Researcher: This site on 7,8-dihydroneopterin aldolase from a Lentisphaerota bacterium mixes exposed hydrophobic side chains with charged ones. A binder has to cover the former without stranding the latter away from water or a partner.

The target is: MENYDVIRITNLSTNCIIGVLPHERTYPQRLVIGLELMCDFTVAGSSDDLADTVDYGALSQAAVAIAQKSECKLLERLATLLANHCLSYRGVKAVVVQLEKPDALPDGAVASVVMKRGGF

The starting nanobody, numbered sequentially rather than by an antibody scheme, is: QVQLQESGGGLVQAGGSLRLSCKASGILVSRFAMTWYRQAPGKERELVALIWPSGRINTVDSVKGRFTISRDNVQNTVYLEMNNLKPEDTAVYYCNAANGITLRQYWGQGTQVTVSS

Here is the predicted structure of the unmutated complex.
């Protein structure tokens, strides 16, 4: 079992085309993205240098852009794209991606997909 | 057995109003994305208005401000209130129920709306 430090990004919200049904291909729906980036803060914790940590601001902006441009049919496909993006950052050893479609269920219910990738 | 039954269509003068109803049986309208489509002769079927299971609504720009979709979960019915009707609104209007989890879709038989000049 790996012992990681974690950068957690929650409630990263956007509107995008996601889903297979005709109404989902026609109208953007709200997508909520959660990311947990498994990292090692040892060097950044000593150096206090931005070069030694993950630029999670840029990572987050790019994650939203991927969701907005991908027009994926499956949440699993979008989660794969987002996981690969996160793993491309130096220092991200593993990632957990959570995707939710809040409009797809009644009465505040939320269905979500959770995907883990990398060195767990 | 799932059925969607449209009603309320007819012939109306331009500028007039109609209210379409879609009564559902065999499903709960609250659990489905409920959509009105229309198809004019020689044209492809197009989405007009949508109510998501969450209650969020979308309406196409060409009818925005004139058409309103609503849902009555007790009567298990979806409505399309059509005001200031124009000849280009002439079409067969269809009710659709779609579930994004099961990927099931159901269609009504359609109701004719004819708007005369």
């Amino acid at each position: 079992m790996e012992n990681y430090d974690v950068i957690r990004i929650t409630n990263l919200s956007t509107n995008c085309i996601i889903g297979v049904l005709p109404h989902e291909r026609t109208y953007p729906q709200r997508l909520v993205i959660g990311l947990e980036l498994m990292c090692d803060f040892t060097v950044a914790g000593s150096s206090d240098d931005l070069a030694d940590t993950v630029d999670y601001g840029a990572l987050s902006q790019a994650a939203v852009a991927i969701a907005q441009k991908s027009e994926c049919k499956l949440l699993e496909r979008l989660a794969t794209l987002l996981a690969n993006h996160c793993l491309s950052y130096r220092g991200v050893k593993a990632v957990v991606v959570q995707l939710e479609k809040p409009d797809a269920l009644p009465d505040g219910a939320v269905a979500s997909v959770v995907m883990k990738r990398g060195g767990f | 057995q799932v059925q969607l039954q449209e009603s309320g269509g007819g012939l109306v003068q331009a500028g007039g109003s109609l209210r379409l109803s879609c009564k559902a049986s065999g499903i709960l309208v609250s659990r489905f994305a409920m959509t009105w489509y229309r198809q004019a002769p020689g044209k492809e079927r197009e989405l007009v208005a949508l109510i998501w299971p969450s209650g969020r609504i979308n309406t196409v720009d060409s009818v925005k401000g004139r058409f309103t979709i609503s849902r009555d979960n007790v009567q298990n019915t979806v409505y399309l209130e059509m005001n200031n009707l124009k000849p280009e609104d002439t079409a067969v209007y269809y009710c659709n129920a779609a579930n994004g989890i099961t990927l099931r879709q159901y269609w009504g038989q359609g109701t004719q709306v004819t708007v005369s000049s």

Modeller: Every effect described here, like every structure, comes from computation rather than measurement. At the start, CDR2 lies along the target loop from D103 to P106, CDR3 covers target V20 to P22, and framework residues help surround target H23 and Y27. Each trial is compared with the baseline, the best design so far.

Researcher: The first trial is N58R/N99D. In CDR2, N58 rests against target Y27, while N99 in CDR3 grazes target L21. Does the pair help or hurt?

Modeller: Neither, as predicted, so the baseline stays. Both new residues keep the old contacts, and binder T59 and V60 add contacts with target Y27 as L50 loses one.

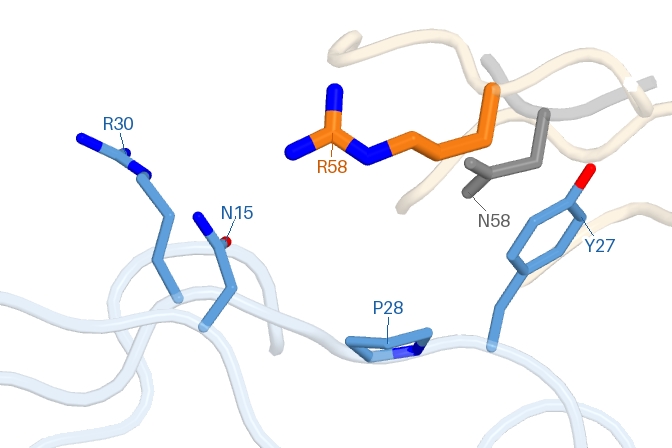
N58R near target Y27 and R30, with the old side chain gray, the new one orange and target residues blue. The close-ups each come from a single predicted structure, whose polar contacts are dashed; the text follows the consensus of the predictions, so the two can differ.

Researcher: A98P/G100F alters CDR3, where both residues brush target L21, and A98 also H23. Is this a downgrade?

Modeller: Yes, a predicted downgrade. P98 meets target H23 and F100 covers V20 and L21, but binder I101 leaves target L105 and binder Q105 leaves L21. A stiffer, bulkier loop may displace its own contacts.

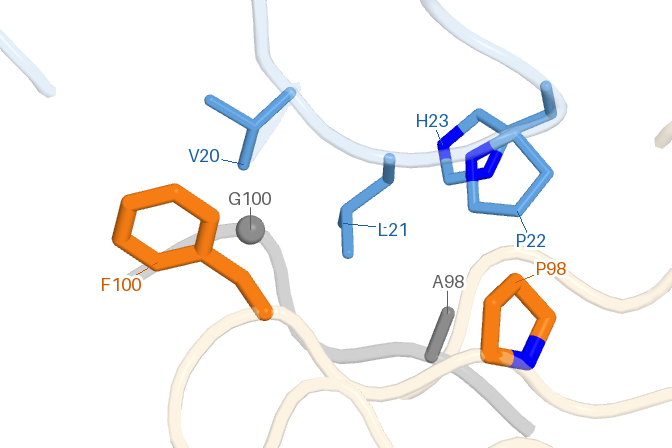
A98P/G100F beside target V20, L21, P22 and H23.

Researcher: In CDR2, P53 sits against target A104, L105 and P106, and R56 forms a salt bridge with target D103. True or false: P53Y/R56Q changes binding very little.

Modeller: False; predicted binding deteriorates sharply. The nanobody cannot be placed reliably, so there are no new contacts to read. Crowding by tyrosine and loss of the charge pair are both plausible causes.

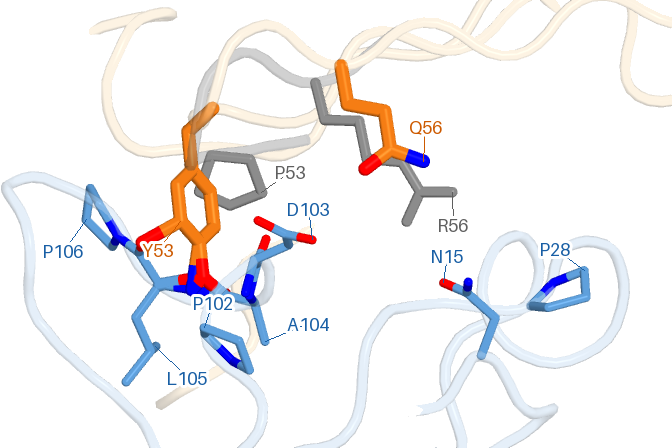
P53Y/R56Q with the target loop from P102 to P106.

Researcher: S30 in CDR1 only skims target P106, whereas W52 in CDR2 contacts target H23, E24, Q29 and D103. Explain what S30R/W52H does.

Modeller: It enhances predicted binding, and both substitutions enter the baseline. Binder R30 forms a salt bridge with target D107, while H52 retains only the D103 contact. Binder A98 now meets target L21, and binder R56 lies against the target's own R30, despite their like charges. The new bridge may outweigh the lost packing, though neither substitution is tested alone.

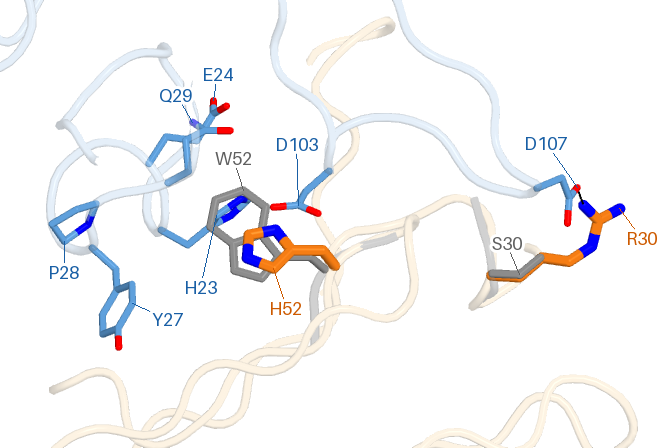
S30R/W52H with target H23, E24, Q29, D103 and D107.

Researcher: R31 in CDR1 hardly reaches target P106, and G100 hardly reaches target L21. Does R31F/G100Q help or hurt?

Modeller: It helps in the prediction, and both are carried forward. F31 lies against target P106. Q100 fits among target L21, H23, E24 and A104, hydrogen bonding to E24 and Q29. Aromatic rings suit proline, and a neutral amide can satisfy polar groups while filling space, so either could contribute.

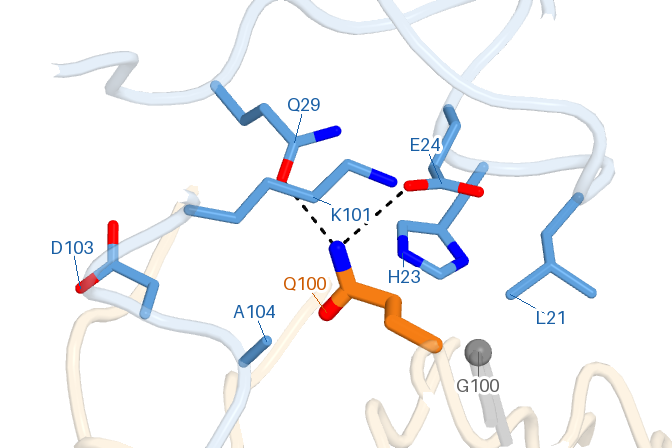
G100Q among target L21, H23, E24, Q29 and A104.

Researcher: R56Q/Q100I replaces that hydrogen-bonding glutamine and the arginine paired with target D103. Should it be considered a downgrade?

Modeller: Yes, a large one, as modelled. I100 keeps the packing and reaches target K101, but cannot make the side-chain hydrogen bonds. Q56 touches target D103 without a salt bridge. Contact alone apparently cannot replace these polar interactions.

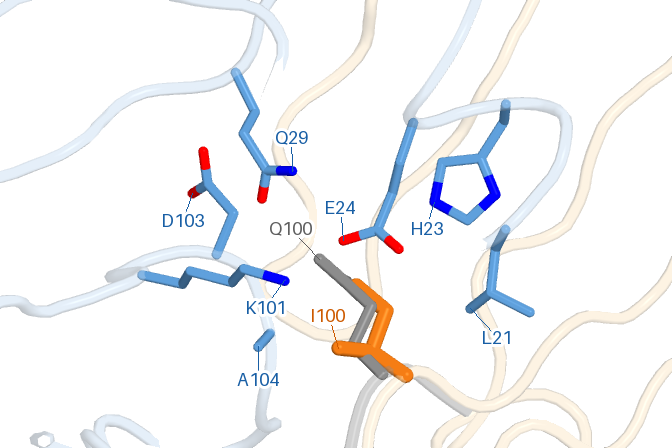
Q100I among target L21, E24, Q29 and K101.

Researcher: Binder F31 leans on target P106, and binder A98 on target L21. True or false: F31D/A98R makes little difference.

Modeller: False; computed binding falls steeply, and no dependable arrangement of the complex emerges. Both substitutions put charge where a nonpolar contact stands, which may cost too much in lost hydration.

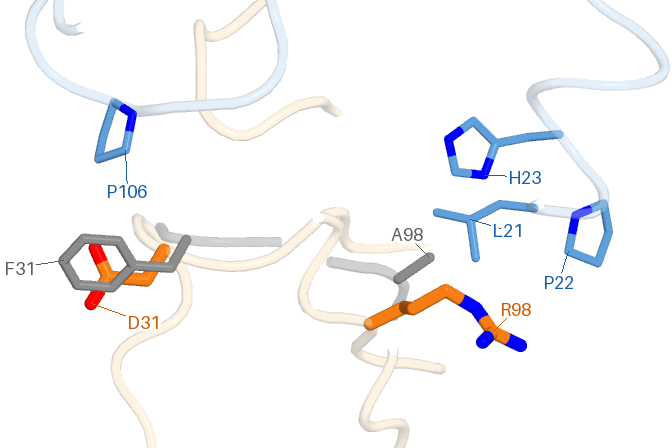
F31D/A98R with target L21, P22, H23 and P106.

Researcher: Binder S54 hydrogen bonds to target D103 through both backbone and side chain, and binder N58 touches target Y27. What does S54Y/N58Y do?

Modeller: It greatly impairs predicted binding. Y54 keeps the backbone bond but loses the other. Y58 still meets target Y27, although binder L47 no longer does. Serine's short reach may place its hydroxyl where tyrosine cannot, but either substitution could be responsible.

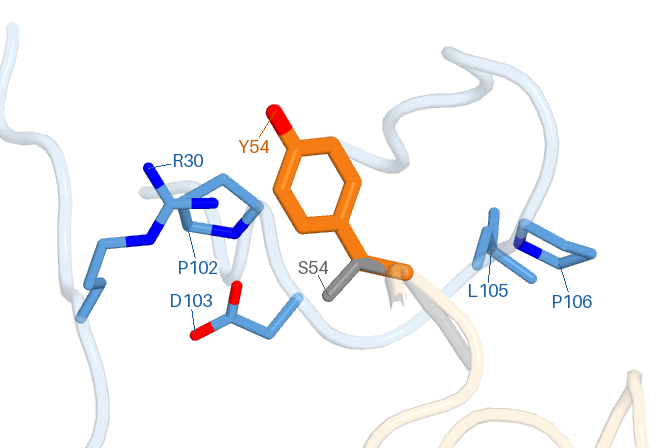
S54Y beside target P102, D103 and L105.

Researcher: T35 in CDR1 just grazes target H23, and binder H52 rests on target D103. Does T35H/H52Q help or hurt?

Modeller: It is predicted to hurt badly. H35 gains a hydrogen bond to target H23 and Q52 stays on D103, but framework Y37 loses the baseline's hydrogen bond to the target H23 backbone. Binder R56 and Q105 also lose packing. The new bond may come at its neighbours' expense.

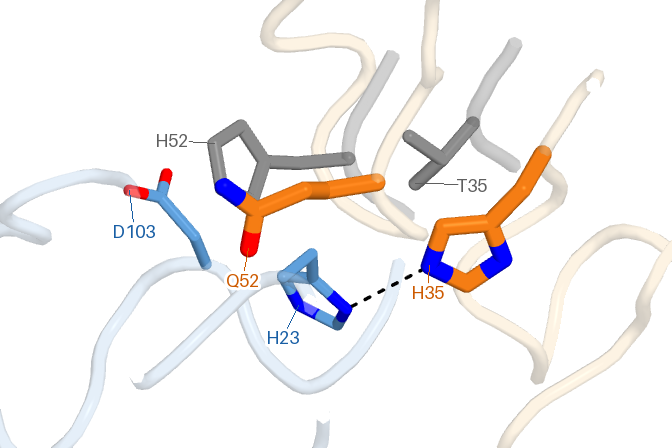
T35H/H52Q with target H23 and D103.

Researcher: L50R/L103I changes a CDR2 leucine touching target H23 and a CDR3 leucine touching target V20. Is that a step down?

Modeller: Yes, a steep one in the prediction. I103 reaches target V20 and L21, and R50 still contacts target H23, but binder A33, Y37 and L47 all lose their hold on that histidine. A long, charged side chain may disrupt the group around it.

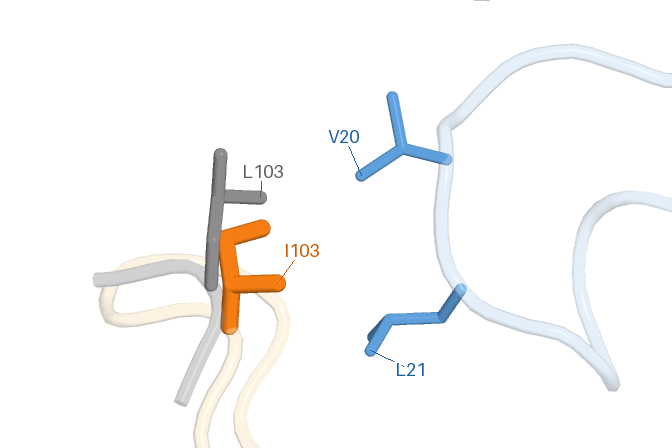
L103I beside target V20 and L21.

Researcher: In CDR3, I101 contacts target L105, and L103 contacts target V20. True or false: I101A/L103M leaves binding much the same.

Modeller: False; modelled binding weakens. M103 holds on to target V20, but A101 makes no lasting contact, and binder Y37 loses its hydrogen bond. Alanine is probably too short to cover the target leucine.

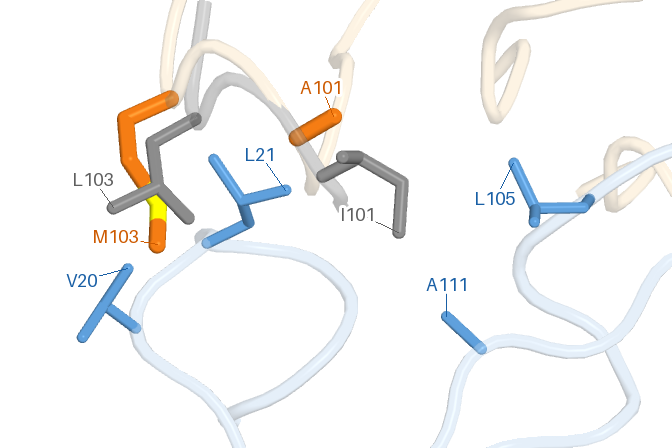
I101A/L103M with target V20, L21, L105 and A111.

Researcher: With binder H52 on target D103 and binder L103 on target V20, explain the effect of H52S/L103P.

Modeller: It impairs predicted binding. P103 touches target V20 and L21, but S52 scarcely reaches D103, and the bond from binder Y37 disappears again. Removing the ring may leave a gap, while proline may constrain CDR3.

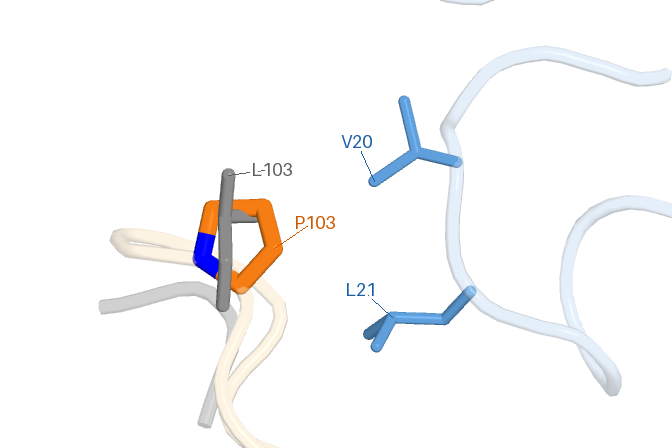
L103P beside target V20 and L21.

Researcher: R56E/I101P replaces the binder's salt bridge partner for target D103 and its isoleucine against target L105. Help or hurt?

Modeller: It hurts considerably, as computed. E56 puts negative charge beside target D103, and P101 has no stable contact. Neighbouring binder Q100 also loses its hydrogen bonds to target E24 and Q29. Repulsion and a distorted CDR3 are both likely costs.

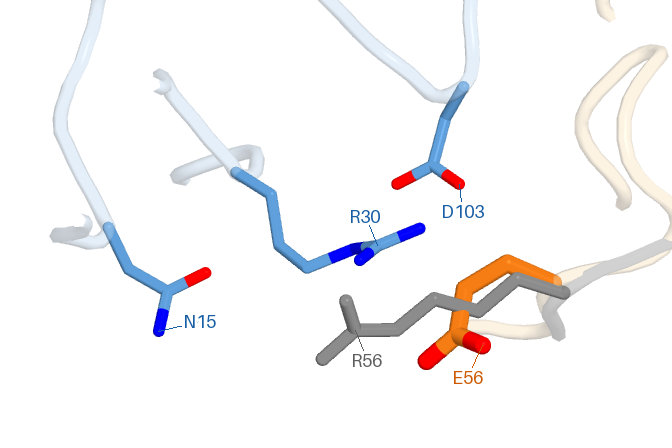
R56E near target N15, R30 and D103.

Researcher: Binder N99 brushes target L21, while Q100 bonds to target E24 and Q29. Would N99G/Q100D count as a downgrade?

Modeller: Yes, a major predicted downgrade. G99 remains peripheral. D100 gains a salt bridge with target K101, but sits near the like charge of E24 and loses both hydrogen bonds and most of the packing. This spot seems to suit a longer, neutral side chain.

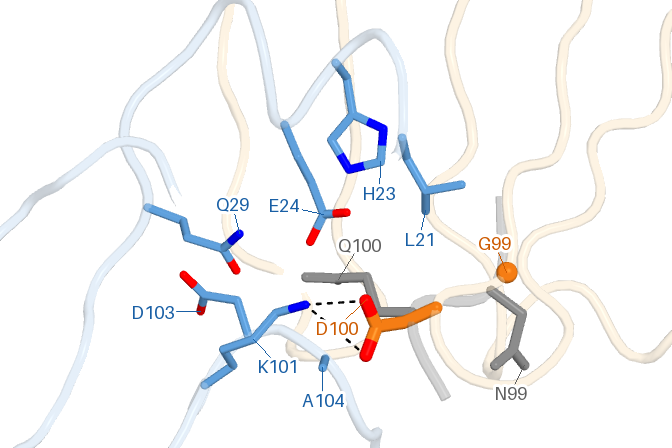
N99G/Q100D with target L21, E24, Q29 and K101.

Researcher: Binder R30 touches target P106 and pairs with D107; binder R56 touches target R30 and pairs with D103. True or false: R30G/R56Y has little effect.

Modeller: False; binding is expected to decline. Both salt bridges vanish, leaving G30 and Y56 only glancing contacts with target P106 and D103, respectively. Gains elsewhere at target L21 and Y27 apparently fail to compensate.

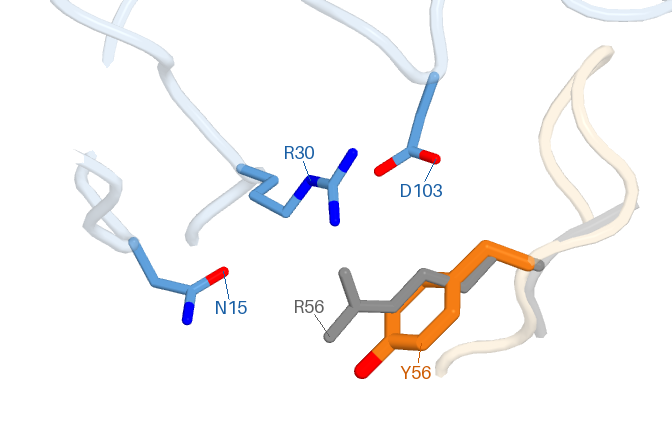
R56Y near target N15, R30 and D103.

Researcher: S54L/Q100D changes the binder's hydrogen bond partners for target D103, E24 and Q29. What does it do to binding?

Modeller: It severely impairs predicted binding, leaving the nanobody's placement uncertain. Contacts cannot explain this one, although losing the serine hydroxyl and putting an acid near target E24 each accompany earlier losses.

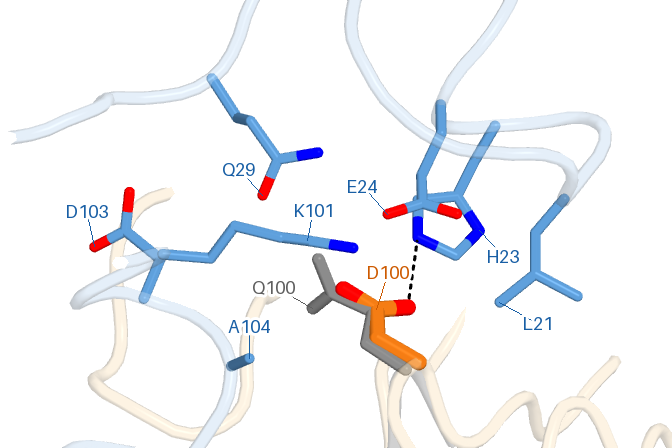
Q100D with target H23, E24, Q29 and K101.

Researcher: Binder H52 contacts target D103, and Q105 in CDR3 contacts target P22. Does H52Y/Q105I help or hurt?

Modeller: It helps, by prediction, and becomes the baseline. Y52 stays on target D103, while I105 covers both L21 and P22. Binder L103 also reaches target L21, and Q100 adds a hydrogen bond to target H23. Fuller hydrophobic coverage is a plausible reason, though the tyrosine may share the credit.

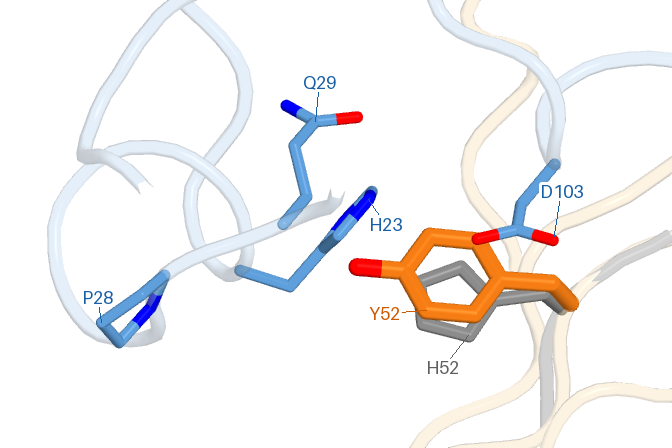
H52Y with target H23, P28, Q29 and D103.

Researcher: In this baseline, binder R56 touches target R30 and D103, now without the salt bridge, and binder A98 touches target L21. Is R56N/A98W a downgrade?

Modeller: Yes, a large one in the prediction. N56 hydrogen bonds to target D103, and W98 spreads over L21, H23 and E24. However, binder A33 and Y37 lose target H23, and Q100 loses target L21. Tryptophan may crowd out established contacts.

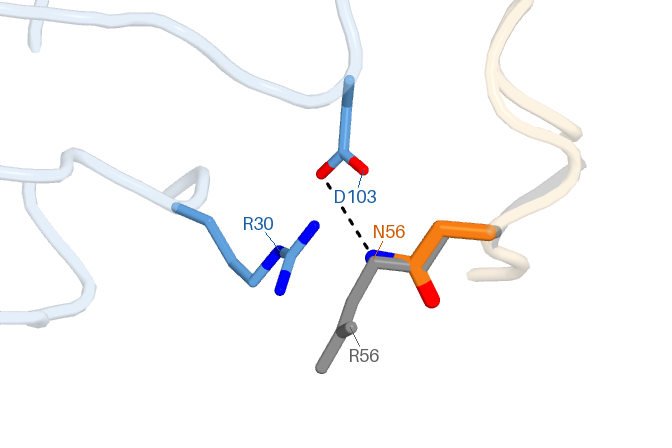
R56N beside target R30 and D103.

Researcher: Which design comes out best overall?

Modeller: The one carrying S30R/R31F/W52Y/G100Q/Q105I. It is predicted to bind far better than the start, with a confidently modelled interface.

Its sequence is: QVQLQESGGGLVQAGGSLRLSCKASGILVRFFAMTWYRQAPGKERELVALIYPSGRINTVDSVKGRFTISRDNVQNTVYLEMNNLKPEDTAVYYCNAANQITLRIYWGQGTQVTVSS

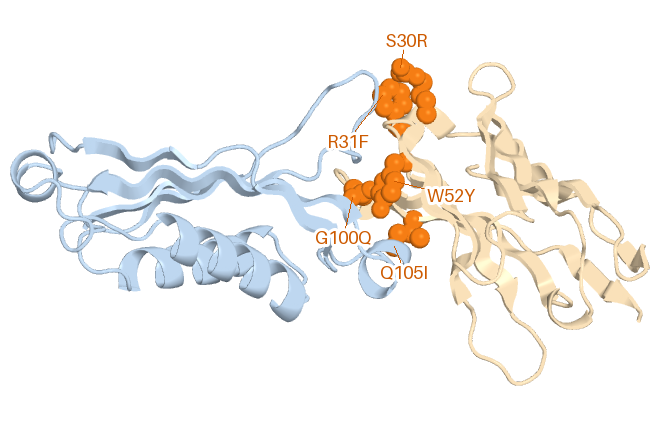
The whole final complex, with the target pale blue, the binder pale orange and side chains that differ from the start as orange spheres.

Researcher: What does this target want from a binder?

Modeller: Because substitutions come in pairs, single-position preferences are inferences. Along the target loop from D103 to D107, the predictions favor binder R30 for charge pairing, F31, P53 and I101 for nonpolar packing, a ring such as tyrosine at 52, and the small hydroxyl of S54. Every trial replacing binder R56 fares worse, although its salt bridge does not persist.

At binder 100, they favor glutamine, a neutral hydrogen bond partner for target H23, E24 and Q29. Target V20, L21 and P22 suit aliphatic side chains at binder 103 and 105, with a small alanine at 98. Binder A33, Y37, L47 and L50 are best left in place around target H23.

The predictions argue against acids facing target E24 or D103, bulk at binder 53, 54 or 98, and prolines at the CDR3 positions tried. Above all, they favor new contacts that leave the existing hydrogen bonds to target H23, E24, Q29 and D103 intact.